A protein surface crowded with lysine and arginine is an awkward thing to bind: the side chains are flexible and well hydrated, and a partner must compensate for the water it displaces. The site considered here, on 50S ribosomal protein L24 from Sulfolobales, mixes such residues with a few aliphatic, polar and acidic ones across strands and loops.

Target sequence: MDKVKVVARLSNDLIKEYNIKRITVRKDDTVRVIRGDNFGFEGKVTQVYHDTGRIAIEGLTRKKSDGTPIYIRVHASKVEITKLNTNDPRRREIINRISSSKKGGSKER

Starting design, a 70-residue minibinder: PGYEFEDEEDFRIIMRHYRVLRRNYPRIVRAALRRVGLPERDDYSEDELRRLMNAVEAGLDRADREAEQQ

Predicted structure:
């Protein structure tokens, strides 16, 4: 299976704060659904599916036939990041590098 | 609402996602192409990619639901 960079836009407040329009999504980022069936739901990212470009969000679930909750998988193009997880120093370095480039919007591959 | 392309970077990101999905899930992508009436190509217009990716997403969602009901 090939993998993709799973990229989402930042909220307007975060764009102003970091001068970054888009960034790869990490586990424990907070996102809000801005398009589609689950519009308005906000929560912490619990998993990133790199083969499809989708994410799972804490609390956004449906039930299997046996009643077990499972995560609804949301495409990253349909969310915005409202809080960045900065616990990892390597991510902080990436954020600083992109922010200091002064180009706006993210570069992709 | 479906896909919107605010700038050329959005289009490139979604086009690259499509190419990975075509490689990882070729049966779903081929069904999506048939549904929207498009041949397999290396590039698409914005309207074509929007229609195609909506169909691909529907196929992925359907596959998820089928796997969950086993």
């Amino acid at each position: 299976m090939d993998k993709v960079k799973v990229v989402a836009r930042l909220s307007n407040d975060l764009i102003k704060e970091y001068n970054i329009k888009r960034i790869t999504v990490r586990k424990d980022d907070t996102v809000r659904v801005i398009r589609g069936d689950n519009f308005g739901f906000e929560g912490k990212v619990t998993q990133v599916y790199h083969d499809t470009g989708r994410i799972a969000i804490e609390g956004l679930t449906r039930k299997k036939s046996d009643g077990t909750p499972i995560y609804i998988r949301v495409h990253a193009s349909k969310v915005e990041i409202t809080k960045l997880n900065t616990n990892d120093p390597r991510r902080r370095e990436i954020i600083n590098r992109i922010s200091s480039s002064k180009k706006g919007g993210s570069k992709e591959r | 609402p479906g896909y919107e392309f605010e700038d050329e970077e959005d289009f490139r990101i979604i086009m690259r996602h499509y190419r990975v999905l075509r490689r990882n899930y070729p049966r779903i992508v081929r069904a999506a192409l048939r549904r929207v009436g498009l041949p397999e190509r290396d590039d698409y217009s914005e309207d074509e990619l929007r229609r195609l990716m909506n169909a691909v997403e529907a196929g992925l969602d359907r596959a998820d639901r089928e796997a969950e009901q086993q």

All structures and outcomes here come from computation, and none from measurement. Each variant is made from the best design so far, called the reference, and compared with it. Replacements are always in the binder.

## Asp64Glu

Asp64, in helix 3, forms salt bridges with target Arg54 and Arg73. The variant is predicted to roughly match the reference. The longer glutamate only grazes these arginines, but binder Glu57 picks up a bridge to Arg54, which may compensate.

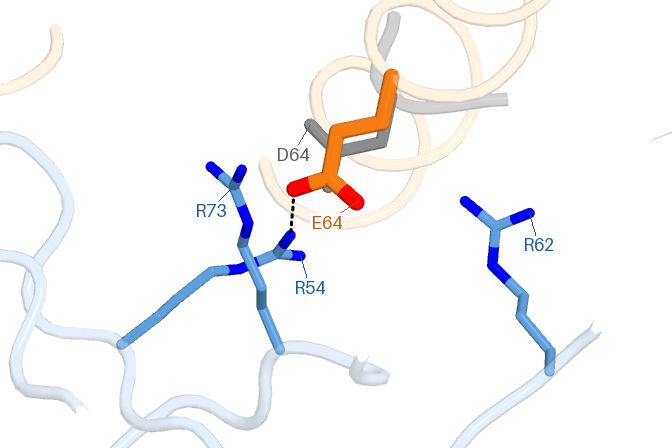
Asp64Glu, with the old side chain in gray, the new one in orange, and target Arg54, Arg62 and Arg73 in blue. The close-ups each come from a single predicted structure, whose polar contacts are dashed; the description keeps to bonds found in a majority of the models.

## Asp7Glu/Glu9Asp/Glu57Met

Loop residue Asp7 pairs with target Lys21 and Arg22, and Glu9 in helix 1 with the same arginine. Glu57, in helix 3, lies against target His75 and bridges to Lys78. Predicted binding strength is far lower than for the reference. The pose shifts and both new acids lose their bridges, while Met57 rests on target Arg54 and His75. Disrupted charge pairing is a plausible cause, though no replacement is isolated.

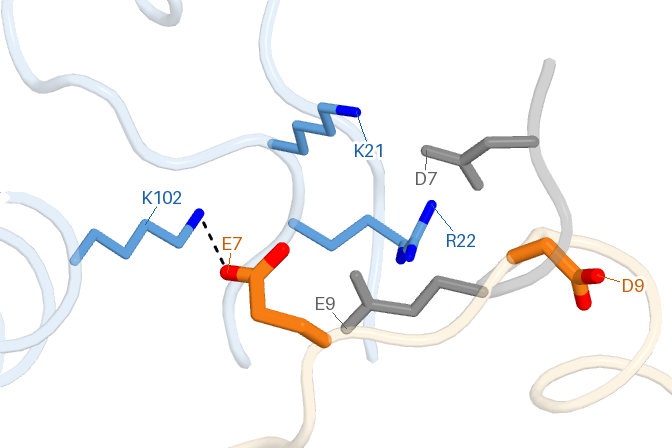
Asp7Glu/Glu9Asp with target Lys21, Arg22 and Lys102, the old binder overlaid on the new pose.

## Asn24Lys

Asn24, at the end of helix 1, touches target Met1 and hydrogen-bonds to the backbone of target Asp2 and Asp51. The computed effect on binding is unfavorable. Lysine leans on Asp2 but makes neither bond, suggesting that these backbone links help hold the helix in place.

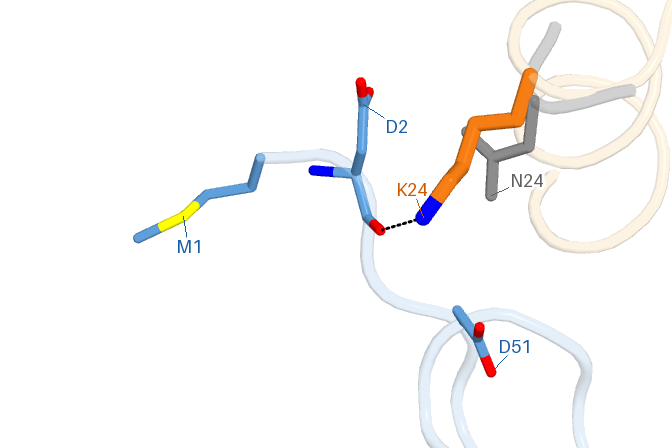
Asn24Lys with target Met1, Asp2 and Asp51.

## Glu68Phe

Glu68, in helix 3, bridges to target Arg62 and touches Ile70. In the prediction, this variant stands about level with the reference. Phenylalanine lies against target Lys64, Ile70 and Arg73, and its backbone bonds to Lys64. The added packing may offset the lost ion pair.

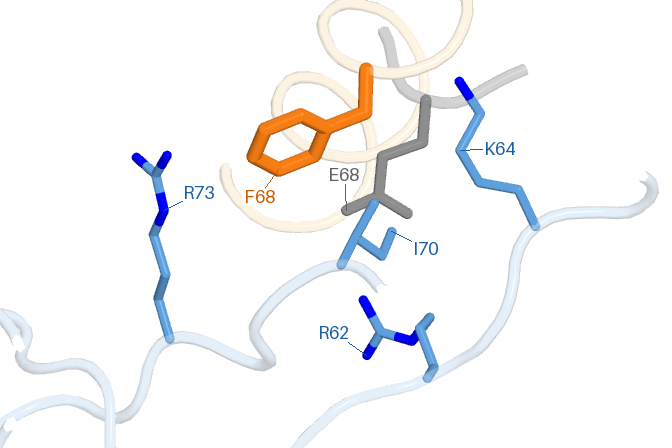
Glu68Phe with target Arg62, Lys64, Ile70 and Arg73.

## Asp61Glu

Asp61, in helix 3, forms a salt bridge with target Arg54. Modelled binding strength seems about unchanged. Glutamate only brushes target Arg54 and Arg73, while binder Asp64 settles against Arg73, so this particular bridge appears dispensable.

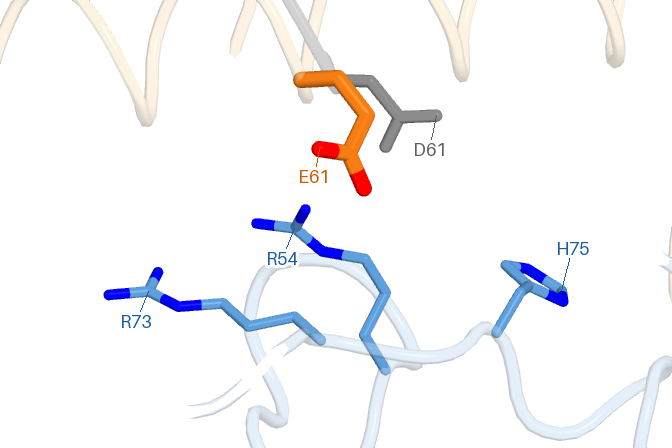
Asp61Glu with target Arg54, Arg73 and His75.

## Glu57His/Asp64Gln

Glu57 contacts target His75 and Lys78, while Asp64 pairs with target Arg54 and Arg73. The prediction for binding is unfavorable. His57 hydrogen-bonds to Arg54 and stays against His75, but Gln64 makes only glancing contacts. Removing two negative charges opposite a basic patch probably costs more than the new bonds return.

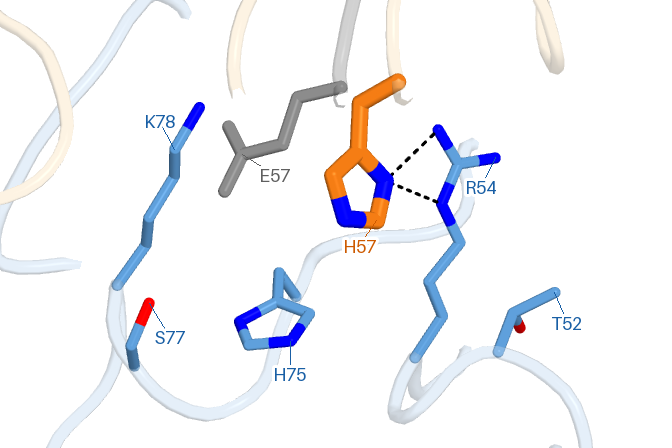
Glu57His with target Thr52, Arg54, His75, Ser77 and Lys78.

## Arg12Lys

Arg12, in helix 1, has no lasting contact with the target. The variant is expected to perform much like the reference. Lysine keeps the charge and likewise finds no partner. Contacts shift elsewhere, including loss of the bridge from binder Glu9 to target Arg22, with little apparent net effect.

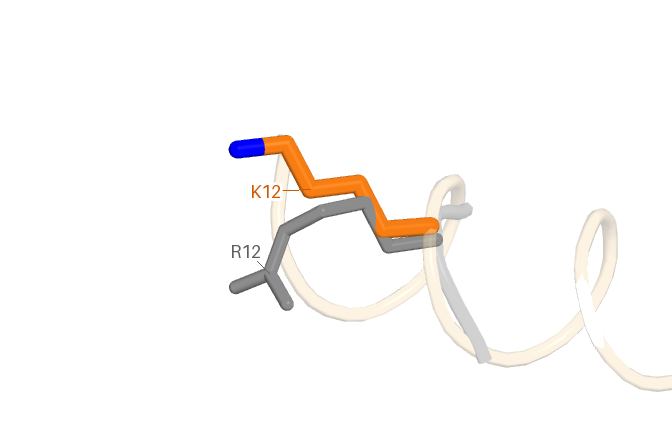
Arg12Lys, the old binder overlaid on the new pose, with no target residue near enough to draw.

## Asn24Ala

Asn24 links helix 1 to the backbone of target Asp2 and Asp51. With alanine, predicted binding strength falls far below that of the reference. The methyl group makes no stable contact and the pose shifts, supporting the idea that this position serves as an anchor.

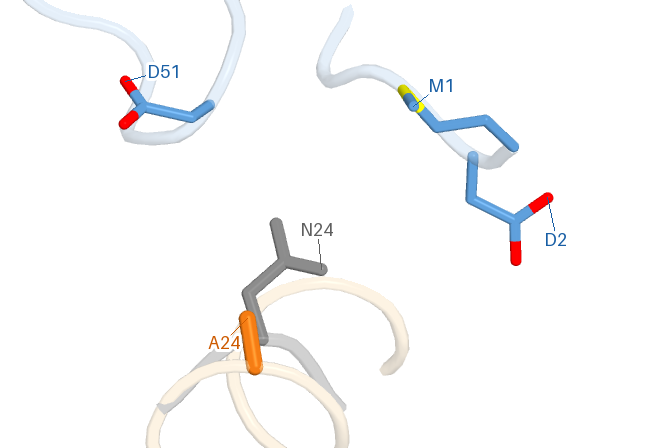
Asn24Ala with target Met1, Asp2 and Asp51.

## Asp10Glu/Ile13Val/Glu68Gln

In helix 1, Asp10 bridges to target Arg22, and Ile13 skims target Val7 and Arg22. Glu68 contacts target Arg62 and Ile70. The computed verdict is unfavorable. Glu10 loses the bridge, Val13 falls out of contact, and Gln68 trades its ion pair with Arg62 for a hydrogen bond. Several small losses may be adding up.

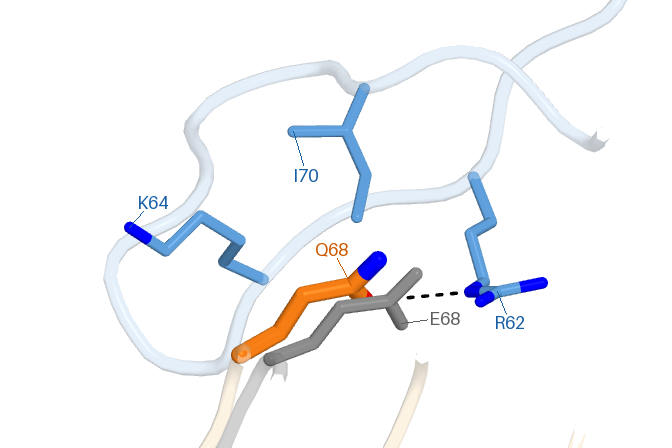
Glu68Gln with target Arg62, Lys64 and Ile70.

## Glu9Lys/Asp10Asn

Glu9 and Asp10 both form salt bridges with target Arg22. The variant is predicted to underperform the reference. Lys9 puts a positive charge beside that arginine and Asn10 hardly reaches it, so attraction has probably given way to repulsion.

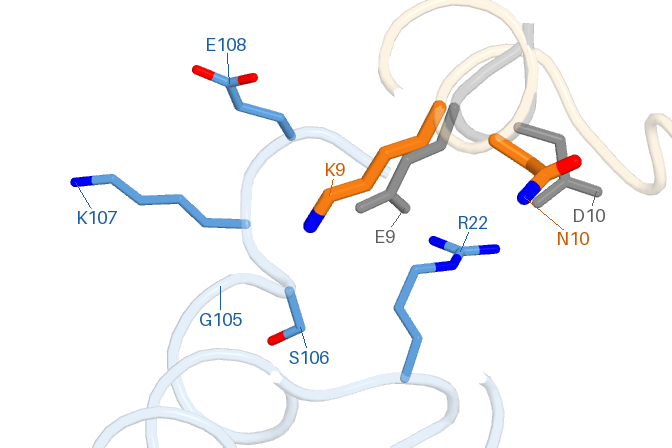
Glu9Lys/Asp10Asn with target Arg22 and Gly105 through Glu108.

## Ile14Tyr

Ile14, in helix 1, only just reaches target Ser77. Predicted binding strength is higher with tyrosine, and this variant becomes the reference. The ring rests against Ser77, probably filling space that isoleucine leaves open. Binder Glu57 gives up target Lys78 for a hydrogen bond to Ser77, and binder Leu60 and Asp61 engage target His75. Those helix 3 gains also appear in variants that do not improve, so the ring is the likelier explanation.

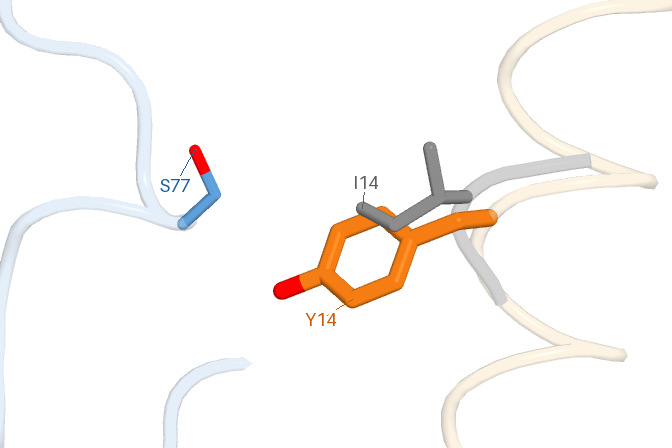
Ile14Tyr with target Ser77.

## Tyr25Glu/Glu57Gln

Tyr25, in the loop after helix 1, hydrogen-bonds to target Asp51 and covers Thr52. Glu57 contacts target His75 and Ser77. The modelled effect is strongly unfavorable. Glu25 holds no contact, perhaps because Asp51 repels it, and Gln57 keeps His75 but loses the bond to Ser77. Either replacement could contribute.

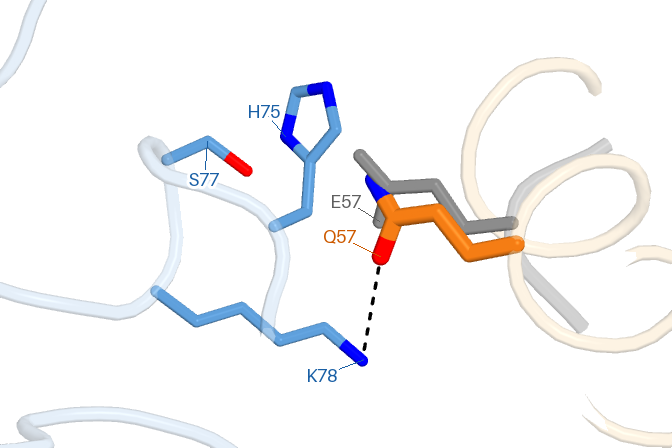
Glu57Gln with target His75, Ser77 and Lys78.

## Tyr3Ile/Asp10Glu/Leu60Tyr

Loop residue Tyr3 rests on target Ser77, Asp10 pairs with target Arg22, and Leu60 in helix 3 sits against target Thr52 and His75. The variant is predicted to trail the reference by a wide margin. All three positions change target partners: Ile3 moves to His75, Glu10 to Arg9, and Tyr60 to Arg54 while keeping Thr52. The new shapes may spoil the fit around His75 and Ser77, although their effects cannot be separated.

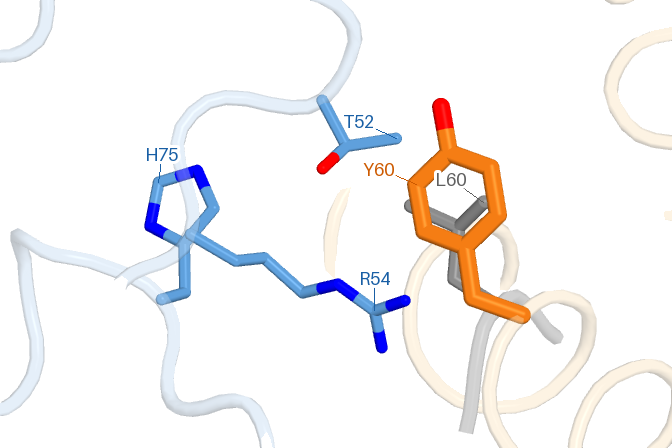
Leu60Tyr with target Thr52, Arg54 and His75.

## Glu57Asp

Glu57 lies along target His75 and hydrogen-bonds to Ser77. Computed binding strength is lower than for the reference. Aspartate bridges to target Lys78 instead, and binder Leu60 and Asp61 also lose His75. Since the charge is unchanged, glutamate's extra methylene seems to supply useful reach and packing.

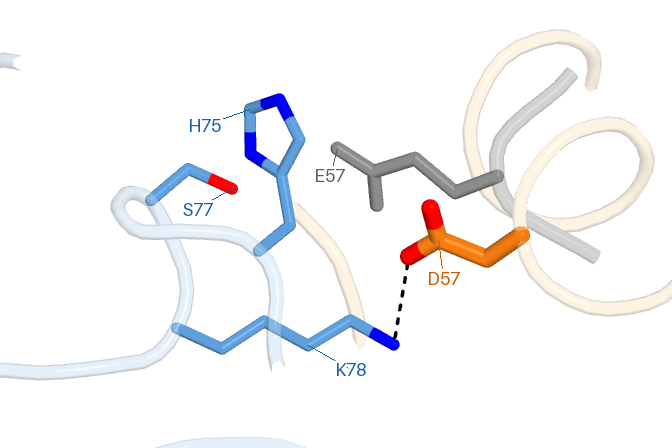
Glu57Asp with target His75, Ser77 and Lys78.

## Tyr14Leu/Asn24Asp/Glu57Met

Tyr14 and Glu57 both contact target Ser77, and Asn24 bonds to the backbone of target Asp2 and Asp51. The predicted effect is unfavorable. Leu14 makes only faint contact, and Met57 lies on target Arg54 and His75 without bonding to Ser77. Asp24 loses both backbone bonds, plausibly because a carboxylate cannot donate hydrogen bonds as an amide does. Any of these losses may matter.

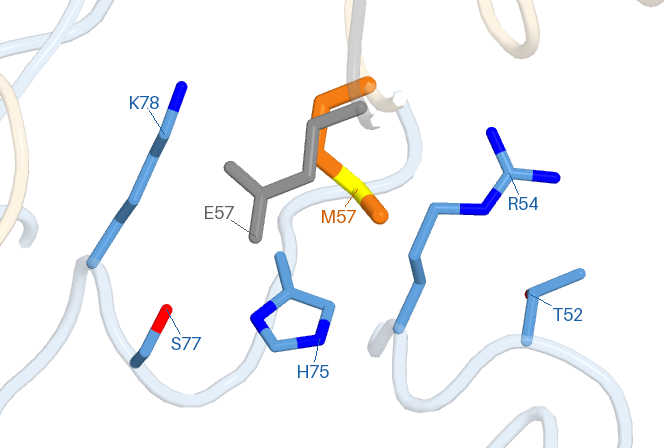
Glu57Met with target Thr52, Arg54, His75, Ser77 and Lys78.

## Asp7Glu/Glu68Ser

Asp7 pairs with target Lys21 and Arg22, while Glu68 bridges to target Arg62 and lies against Lys64 and Ile70. In the model, this variant greatly underperforms the reference. Glu7 keeps both bridges, but Ser68 retains only Ile70, and other helix 3 contacts with target His75 and Ser77 disappear. Lost bulk at position 68 would fit the earlier tolerance of phenylalanine, though Asp7Glu may share the blame.

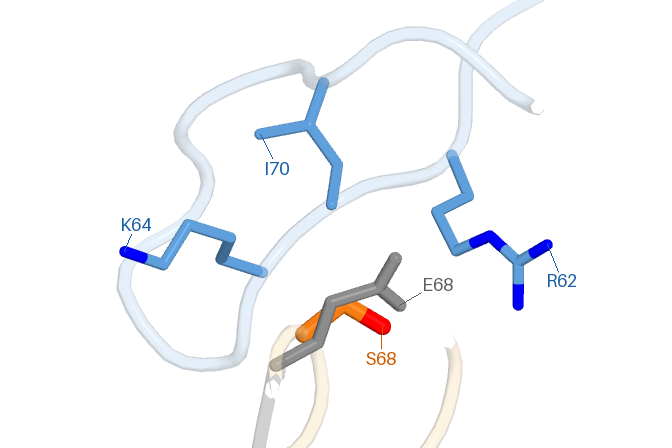
Glu68Ser with target Arg62, Lys64 and Ile70.

## Arg16Glu/His17Val

In helix 1, Arg16 has no regular target partner, and His17 touches target Val4. Expected binding strength is higher, making this variant the new reference. Glu16 forms a salt bridge with target Lys5, Val17 keeps the Val4 contact, and binder Leu21 joins it there. Both the charge reversal near a lysine and the more aliphatic patch could help.

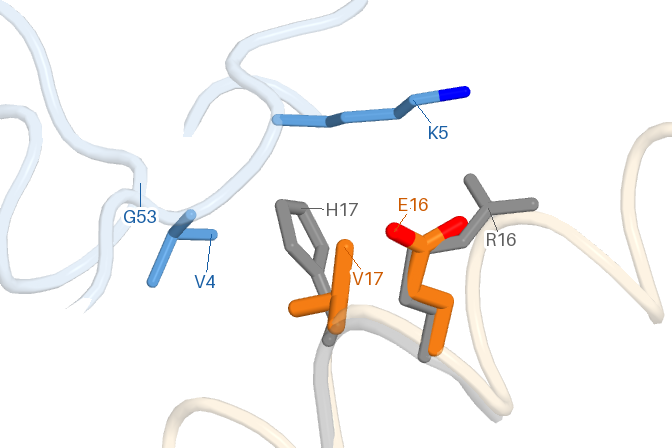
Arg16Glu/His17Val with target Val4, Lys5 and Gly53.

## Leu21His/Arg23Ala/Asn24Gln

Leu21 lies against target Val4 and Thr52, Arg23 pairs with target Asp2, and Asn24 bonds to the backbone of target Asp2 and Asp51. The computed call on these helix 1 replacements is strongly unfavorable. His21 loses Val4, Ala23 has no partner, and Gln24 bonds only to Asp2. The bridge from binder Glu16 to target Lys5 also goes, suggesting that this whole stretch loosens.

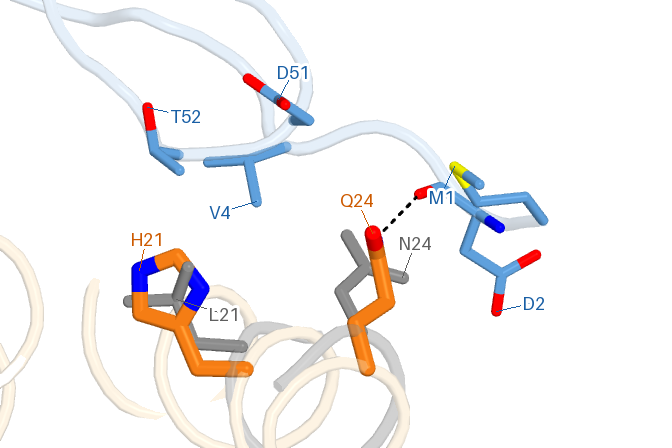
Leu21His/Asn24Gln with target Met1, Asp2, Val4, Asp51 and Thr52.

## Tyr3Phe/Asn24Arg/Tyr25His

Tyr3 touches and hydrogen-bonds to target Ser77, Asn24 bonds to the backbone of target Asp2 and Asp51, and Tyr25 contacts target Asp51 and Thr52. The variant is predicted to outperform the reference and takes its place. Phe3 stays against Ser77. Arg24 keeps the Asp2 backbone bond and lies along target Met1 and Asp51, while His25 bonds to the Asp51 backbone and still covers Thr52. Sharing the backbone links between two residues may preserve the anchor while adding packing, but no single replacement can be credited.

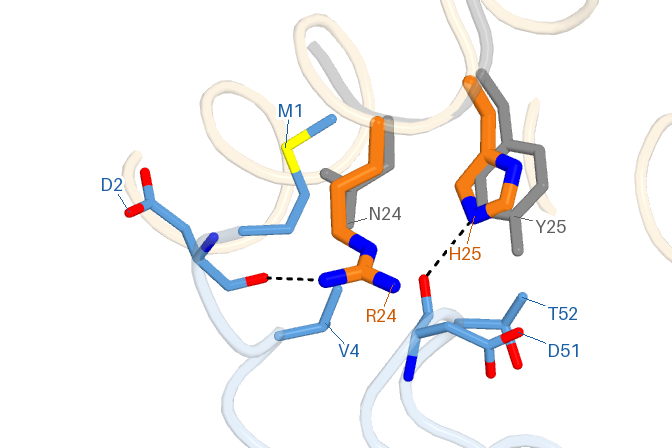
Asn24Arg/Tyr25His with target Met1, Asp2, Val4, Asp51 and Thr52.

## The final design

The best design carries Tyr3Phe/Ile14Tyr/Arg16Glu/His17Val/Asn24Arg/Tyr25His. It is predicted to be far better than the starting design, and its interface is modelled with confidence.

Final sequence: PGFEFEDEEDFRIYMEVYRVLRRRHPRIVRAALRRVGLPERDDYSEDELRRLMNAVEAGLDRADREAEQQ

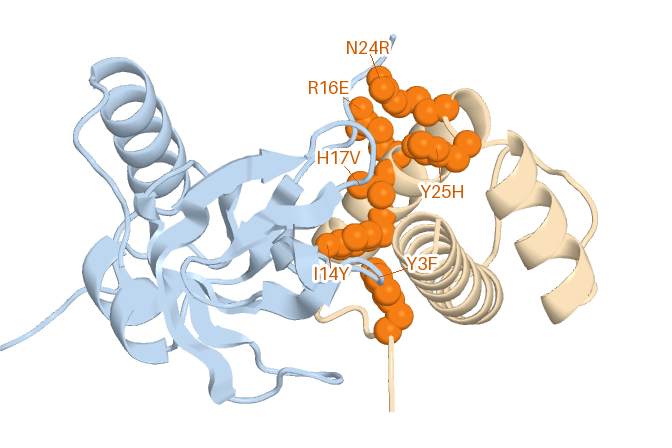
The final complex, with the target in pale blue, the binder in pale orange, and side chains that differ from the start as orange spheres.

## What this target wants

The predictions favor acids opposite the basic patches: binder Glu6, Asp7, Glu9 and Asp10 facing target Arg9, Lys21 and Arg22, and helix 3 acids facing target Arg54. Positions 61 and 64 each accept either acid, whereas position 57 prefers glutamate, which reaches target His75 and Ser77. Position 68 accepts glutamate or phenylalanine. Glu16 belongs to a favorable pair of replacements, but its bridge to target Lys5 does not persist in the final model.

They also favor aromatic rings at binder positions 3 and 14 against target Ser77, with Tyr14 bonding to the backbone of target Val7 in the final model, and aliphatic side chains at 17, 20 and 21 around target Val4. Beside the bridge from binder Arg23 to target Asp2, the favored designs hydrogen-bond to the backbone of both target Asp2 and Asp51, through either Asn24 or Arg24 with His25.

The clearest replacements to avoid, on these predictions, are Asn24Ala, Asn24Lys and Glu57Asp. Combined replacements also argue, less directly, against lengthening Asp7 or Asp10, placing a positive charge beside target Arg22 or an acid beside target Asp51, exchanging Leu21 or Leu60 for a polar ring, and shrinking the side chain at binder position 68.